Substitutions in a minibinder against a Mycolicibacterium phocaicum protein

The target is an allene oxide cyclase barrel-like domain-containing protein from Mycolicibacterium phocaicum.

Target sequence: MSTTPGRPAWTSGLPGPGDQFIFSGDVFDRQGGTKLGRTAGQCTTLSGNATSGDVSCTETFILDGGQISVQTLADRAAVFSKGETVPMSIVGGSGKYSKARGDGTVQVPPEVPNQTDANFVLNVLTN

Starting binder sequence: METLYIYADQALEMILKFAGEFTDEELEETVKELKEKFPNHDVYVRITKKGYPIIRLKQRNRQ

All structures and effects are computed rather than measured, with each outcome drawn from a comparison of predicted interfaces.

Benchmarked against the starting design, the M14I variant ranks higher for predicted binding. Both side chains pack against target F21 from the binder's second strand, so the contacts alone do not explain the gain. The stiffer, β-branched isoleucine may suit a strand better while remaining hydrophobic. M14I is carried forward.

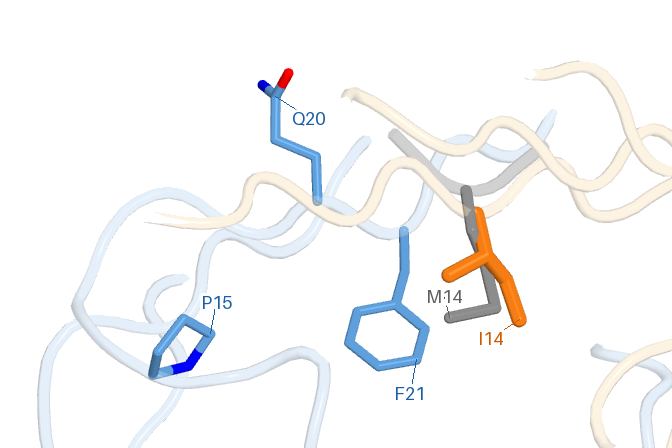
M14I near target P15, Q20 and F21, with the old side chain gray, the new one orange and target residues blue. Throughout, dashed lines are the polar contacts of just the one model drawn; the discussion ignores those that don't recur across predictions.

D9N yields a binder predicted to grip the target about as firmly as the best design so far. This first-strand position keeps its backbone hydrogen bond with target D26 and its packing on F28. Removing a negative charge near target D117 is not enough to matter, and the substitution is set aside.

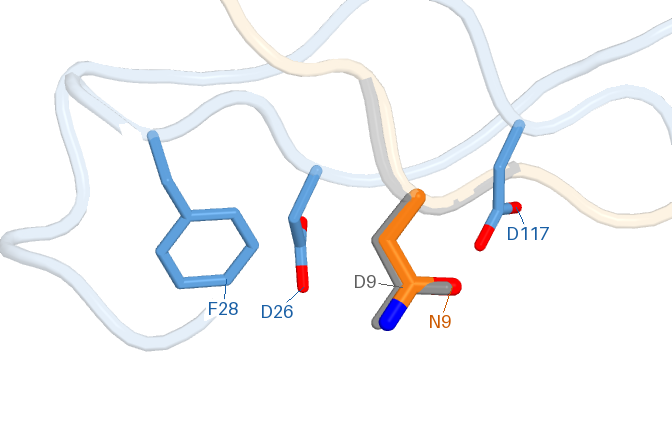
D9N with target D26, F28 and D117.

When K17R is put into the second strand, predicted affinity holds. Arginine keeps the binder's backbone hydrogen bond to target D19 and adds hydrogen bonds to target Q20 and the G18 backbone. These may gain little over hydrogen bonds to water, and lysine stays.

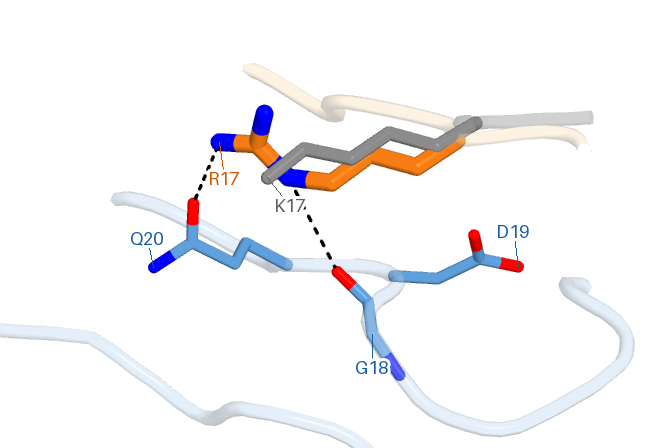
K17R with target G18, D19 and Q20.

The K37Y variant ranks level with the best design so far for predicted binding. This helix position bonds to target N114 through its own backbone, which either residue can supply. The substitution is not kept.

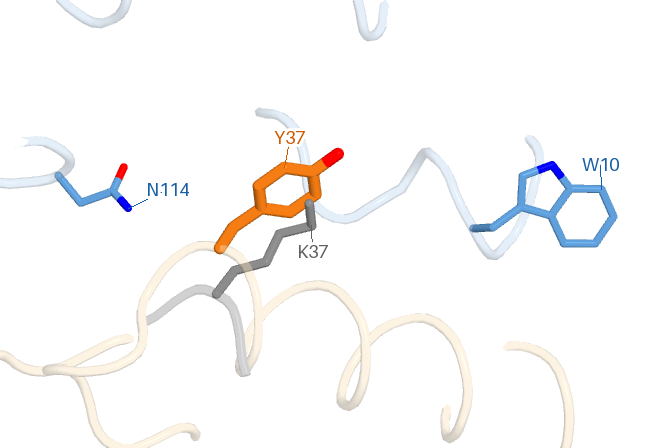
K37Y with target W10 and N114.

I14K yields a binder with a weaker predicted grip. Position 14 leaves target F21 for packing and backbone pairing with target I22, while binder I15 loses target Q20 and I22. The strand appears to slip, plausibly because a charged side chain is a poor partner for the F21 ring. Isoleucine is retained.

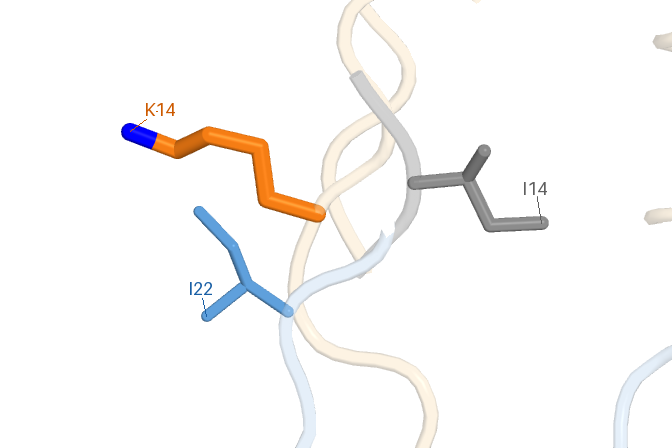
I14K with target I22, the old binder overlaid on the new pose.

With F18W in the second strand, predicted affinity is essentially unchanged. Phenylalanine has no consistent target contact here, whereas tryptophan lies against target P8 and W10, and binder L16, T30 and I55 also reach W10. The added packing brings no evident advantage and is not adopted.

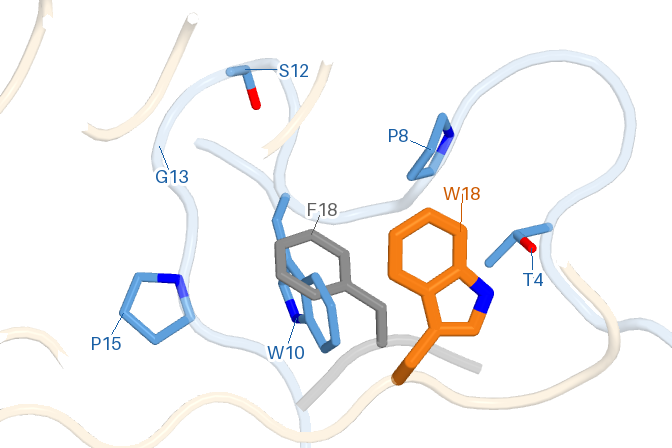
F18W with target P8, W10 and nearby loop residues.

Against the best design so far, the H41K variant ranks lower for predicted binding. Histidine in the third strand only grazes target N114, while lysine packs on N114 and T116, hydrogen-bonds to T116 and forms a salt bridge with D117. However, binder Q10, K37 and R62 lose contacts with those same residues, suggesting that lysine displaces existing interactions. Histidine stays.

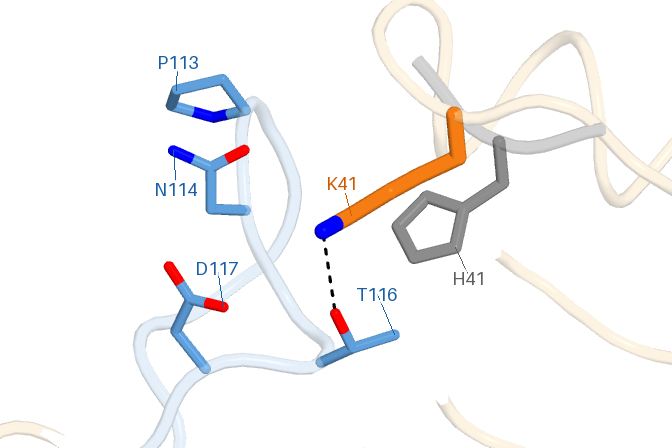
H41K with target N114, T116 and D117, the old binder overlaid on the new pose.

E21R yields a binder expected to hold the target about as firmly. Neither side chain at this loop position engages the target consistently, which probably explains the indifference to charge reversal. It is not kept.

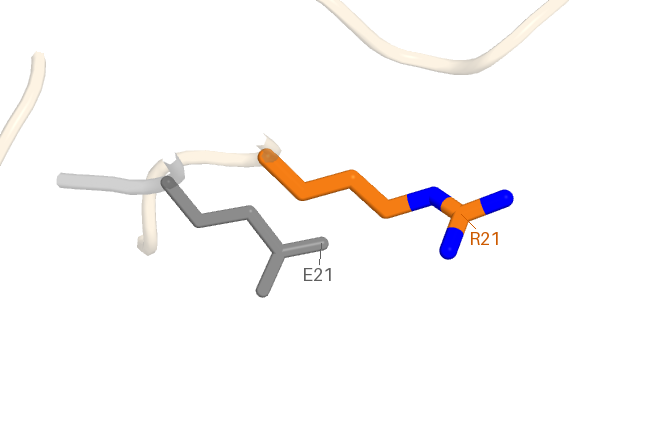
E21R, with no target residue close enough to be drawn.

When I14H is introduced, predicted affinity falls. Like lysine, histidine moves from target F21 to I22, and binder L12 again loses target F23. Both polar replacements thus disturb the strand, supporting the inference that position 14 needs a hydrophobic side chain. Isoleucine remains.

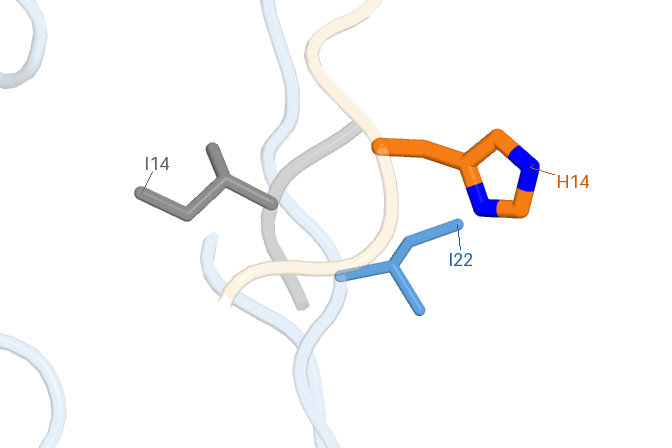
I14H with target I22, the old binder overlaid on the new pose.

The L16M+F18D+L34K variant ranks below the best design so far for predicted binding. Binder M16 packs on target D19 as leucine does, and K34 in the helix gains packing and a hydrogen bond at target G13. Binder D18 brings a negative charge to the edge of target D19, a possible cost, but no single substitution can be blamed. None is kept.

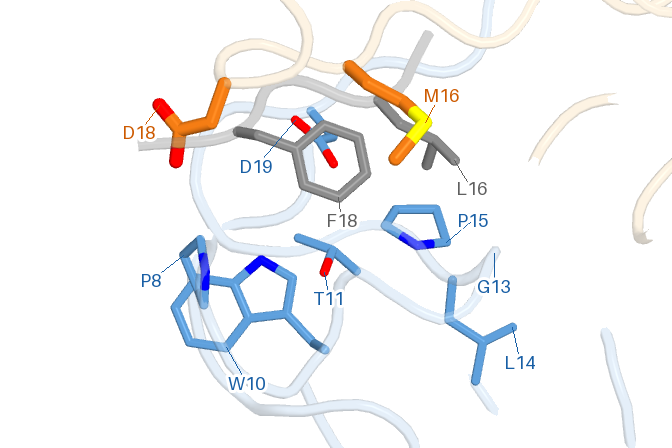
L16M+F18D with target P8, G13, D19 and their neighbors.

D9N+K17R+G20R yields a binder predicted to grip the target far more firmly. In the loop after the second strand, binder R20 forms a salt bridge with target D19 where glycine has no stable contact. The pose shifts: binder R17 pairs with the target Q20 backbone and packs on Q20 and I22, while N9 keeps target D26 but leaves F28. Binder Y7 gains a hydrogen bond to target Q31 and packing on N119.

D9N and K17R are each neutral alone, but G20R is not tested alone, so the gain belongs to the combination. All three are carried forward.

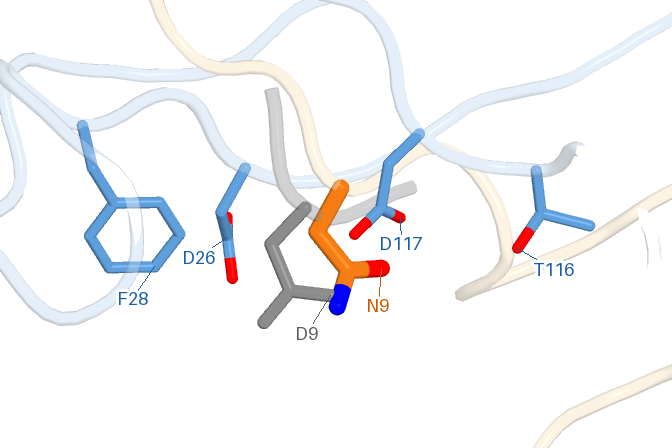
D9N with target D26, F28, T116 and D117.

With L12V added to this design, predicted affinity holds. Valine preserves the second strand's backbone hydrogen bond with target S24 and its packing on G25, so the longer leucine appears unnecessary. With no gain, the substitution is set aside.

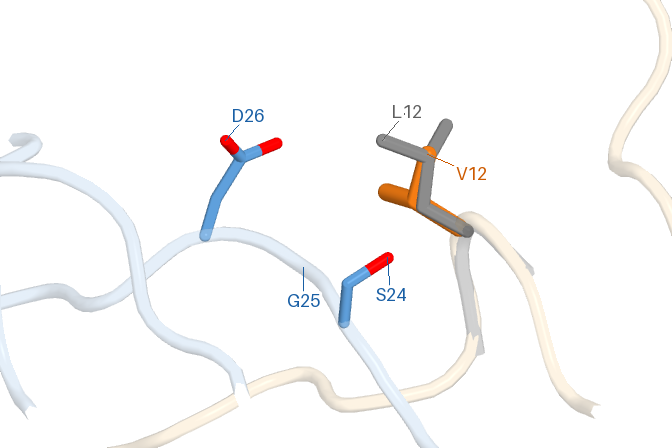
L12V with target S24, G25 and D26.

Benchmarked against the best design so far, L16W+R20E+L34I ranks far lower for predicted binding. Binder position 16 trades target W10 and F21 for P8 and G13, E20 loses the salt bridge to target D19, and I34 loses leucine's marginal contact with target A9 and W10. The pose shifts, and binder Y7 loses target Q31 and N119. Added bulk and reversed charge are both plausible causes, but cannot be separated. All three are discarded.

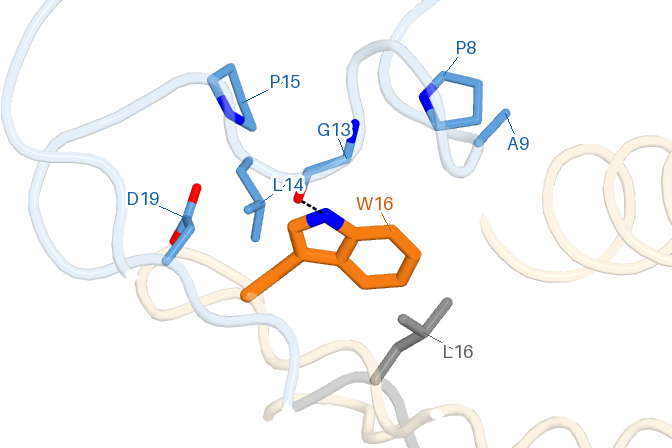
L16W with target P8, G13 and nearby residues, the old binder overlaid on the new pose.

R62Y yields a binder whose predicted grip is about the same. In the current pose, neither residue at this C-terminal loop position contacts the target reliably. New contacts elsewhere, including a salt bridge from binder E29 to target R7, bring no net gain, and arginine stays.

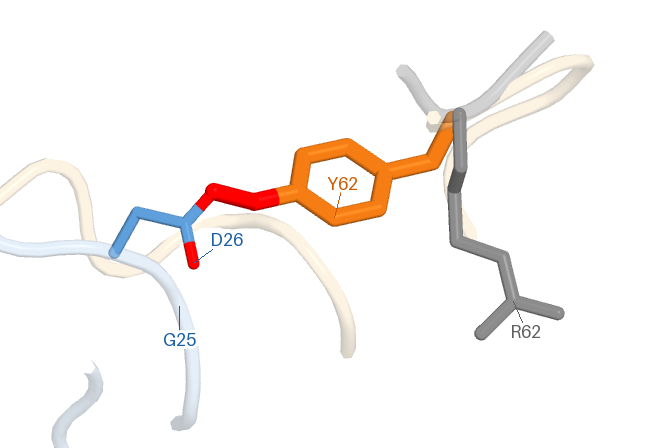
R62Y with target G25 and D26.

When Y5K+A11G+N61G is introduced, predicted affinity holds. Binder K5 only brushes target V121, on which tyrosine packs. Binder G11 loosens alanine's contacts with target S24 and T116, and loop position 61 stays off the interface. The lost contacts appear dispensable in this combination, which is not kept.

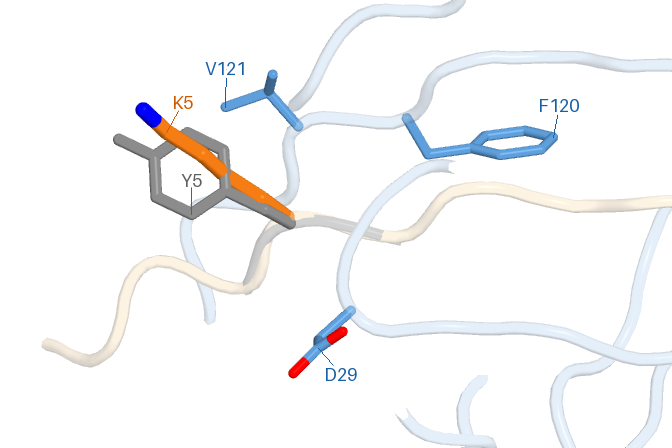
Y5K with target D29, F120 and V121.

The L34A variant ranks far below the best design so far for predicted binding. Leucine only skims target A9 and W10, and alanine packs on W10, so local contacts do not explain the drop. The pose shifts, and binder Y7 again loses target Q31 and N119. L34A is not adopted.

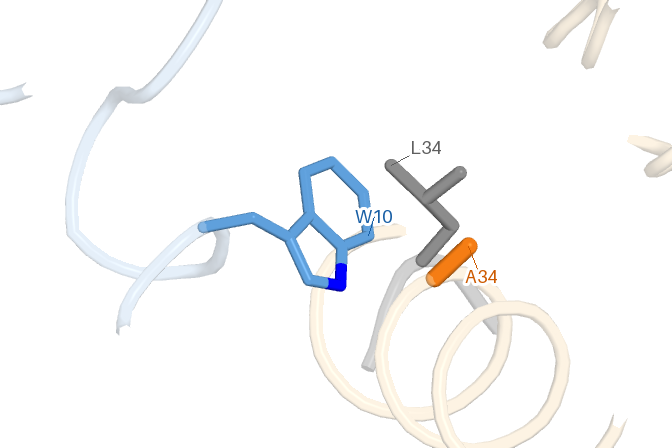
L34A with target W10, the old binder overlaid on the new pose.

T3N+E13D+E29W yields a binder predicted to grip far less firmly. Binder N3 loses threonine's hydrogen bond to target N123, D13 pairs with target I22 instead of S24, and W29 in the helix newly packs on target R7 and P8. The pose shifts, with the same losses at binder Y7. Asparagine and aspartate are poor strand formers, which may contribute, though no effect is isolated. None is retained.

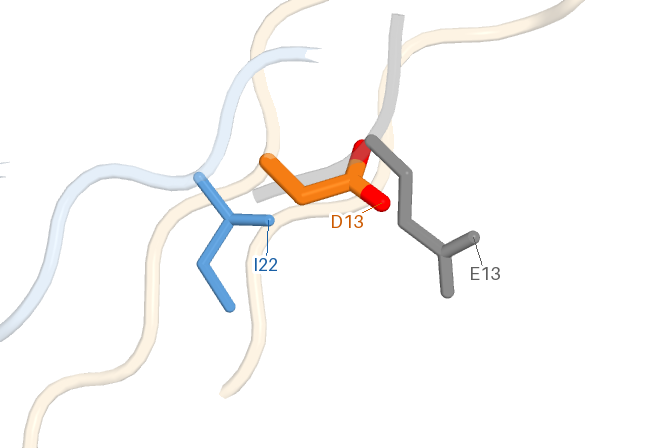
E13D with target I22, the old binder overlaid on the new pose.

With Y5K+L12V+L34A in the binder, predicted affinity holds. Binder K5 again only brushes target V121, V12 keeps target S24 and G25, and A34 packs on target W10, joined by binder E33 and K37. Binder Y7 keeps its contacts. The large cost of L34A alone therefore seems to depend on context and pose, for reasons the contacts leave unclear. The combination is not adopted.

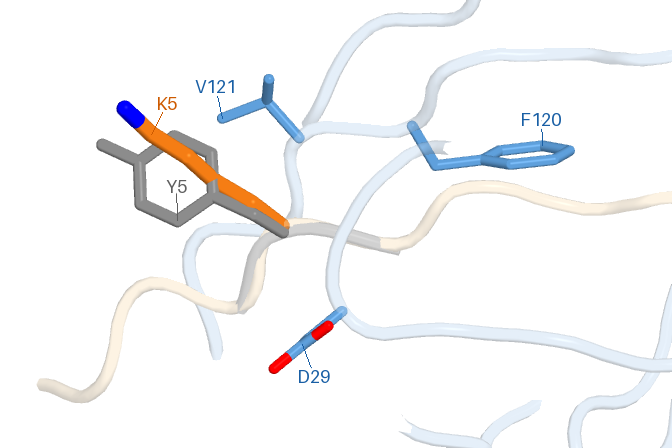
Y5K with target D29, F120 and V121.

The best design overall carries D9N+M14I+K17R+G20R. It ranks far above the starting design for predicted binding, and its interface is modelled with confidence.

Final binder sequence: METLYIYANQALEIILRFAREFTDEELEETVKELKEKFPNHDVYVRITKKGYPIIRLKQRNRQ

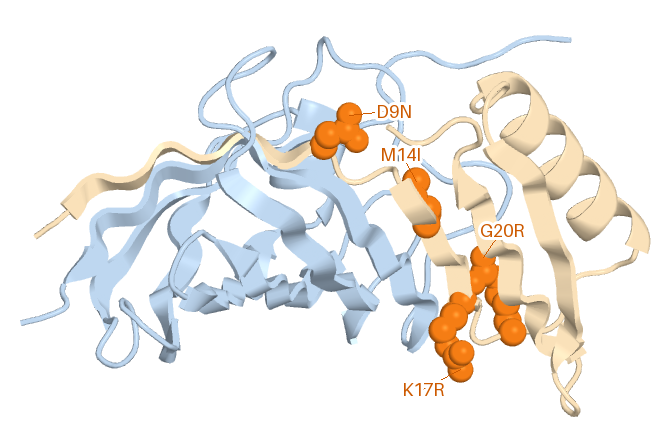
The final complex, with the target pale blue, the binder pale orange and side chains that differ from the start as orange spheres.

The predictions favor a binder that pairs two strands with the target's own. The first runs along target A118 to V124 and also pairs with D26 and F28. It presents hydrophobic L4, I6 and A8 to target Y97, V124, V27, F61 and F120, while binder Y7 provides a ring and a hydroxyl near target Q31, D117 and N119. These four positions are untested, although every large predicted loss coincides with Y7 leaving Q31 and N119.

The second strand follows target Q20 to S24. The predictions favor hydrophobic, β-branched isoleucine at binder position 14 against target F21 and, as a set, neutral N9 with R17 and R20, the last pairing with target D19. Binder L16 packs on target W10 and F21, while positions 12, 21, 37 and 62 tolerate the replacements tried. The predictions disfavor polar residues at 14, lysine at 41, alanine at 34 on its own, and the combinations that put acidic residues at 18 or 20 or poor strand formers at 3 and 13. Preserving the strand pairing and pose appears to matter more than adding contacts.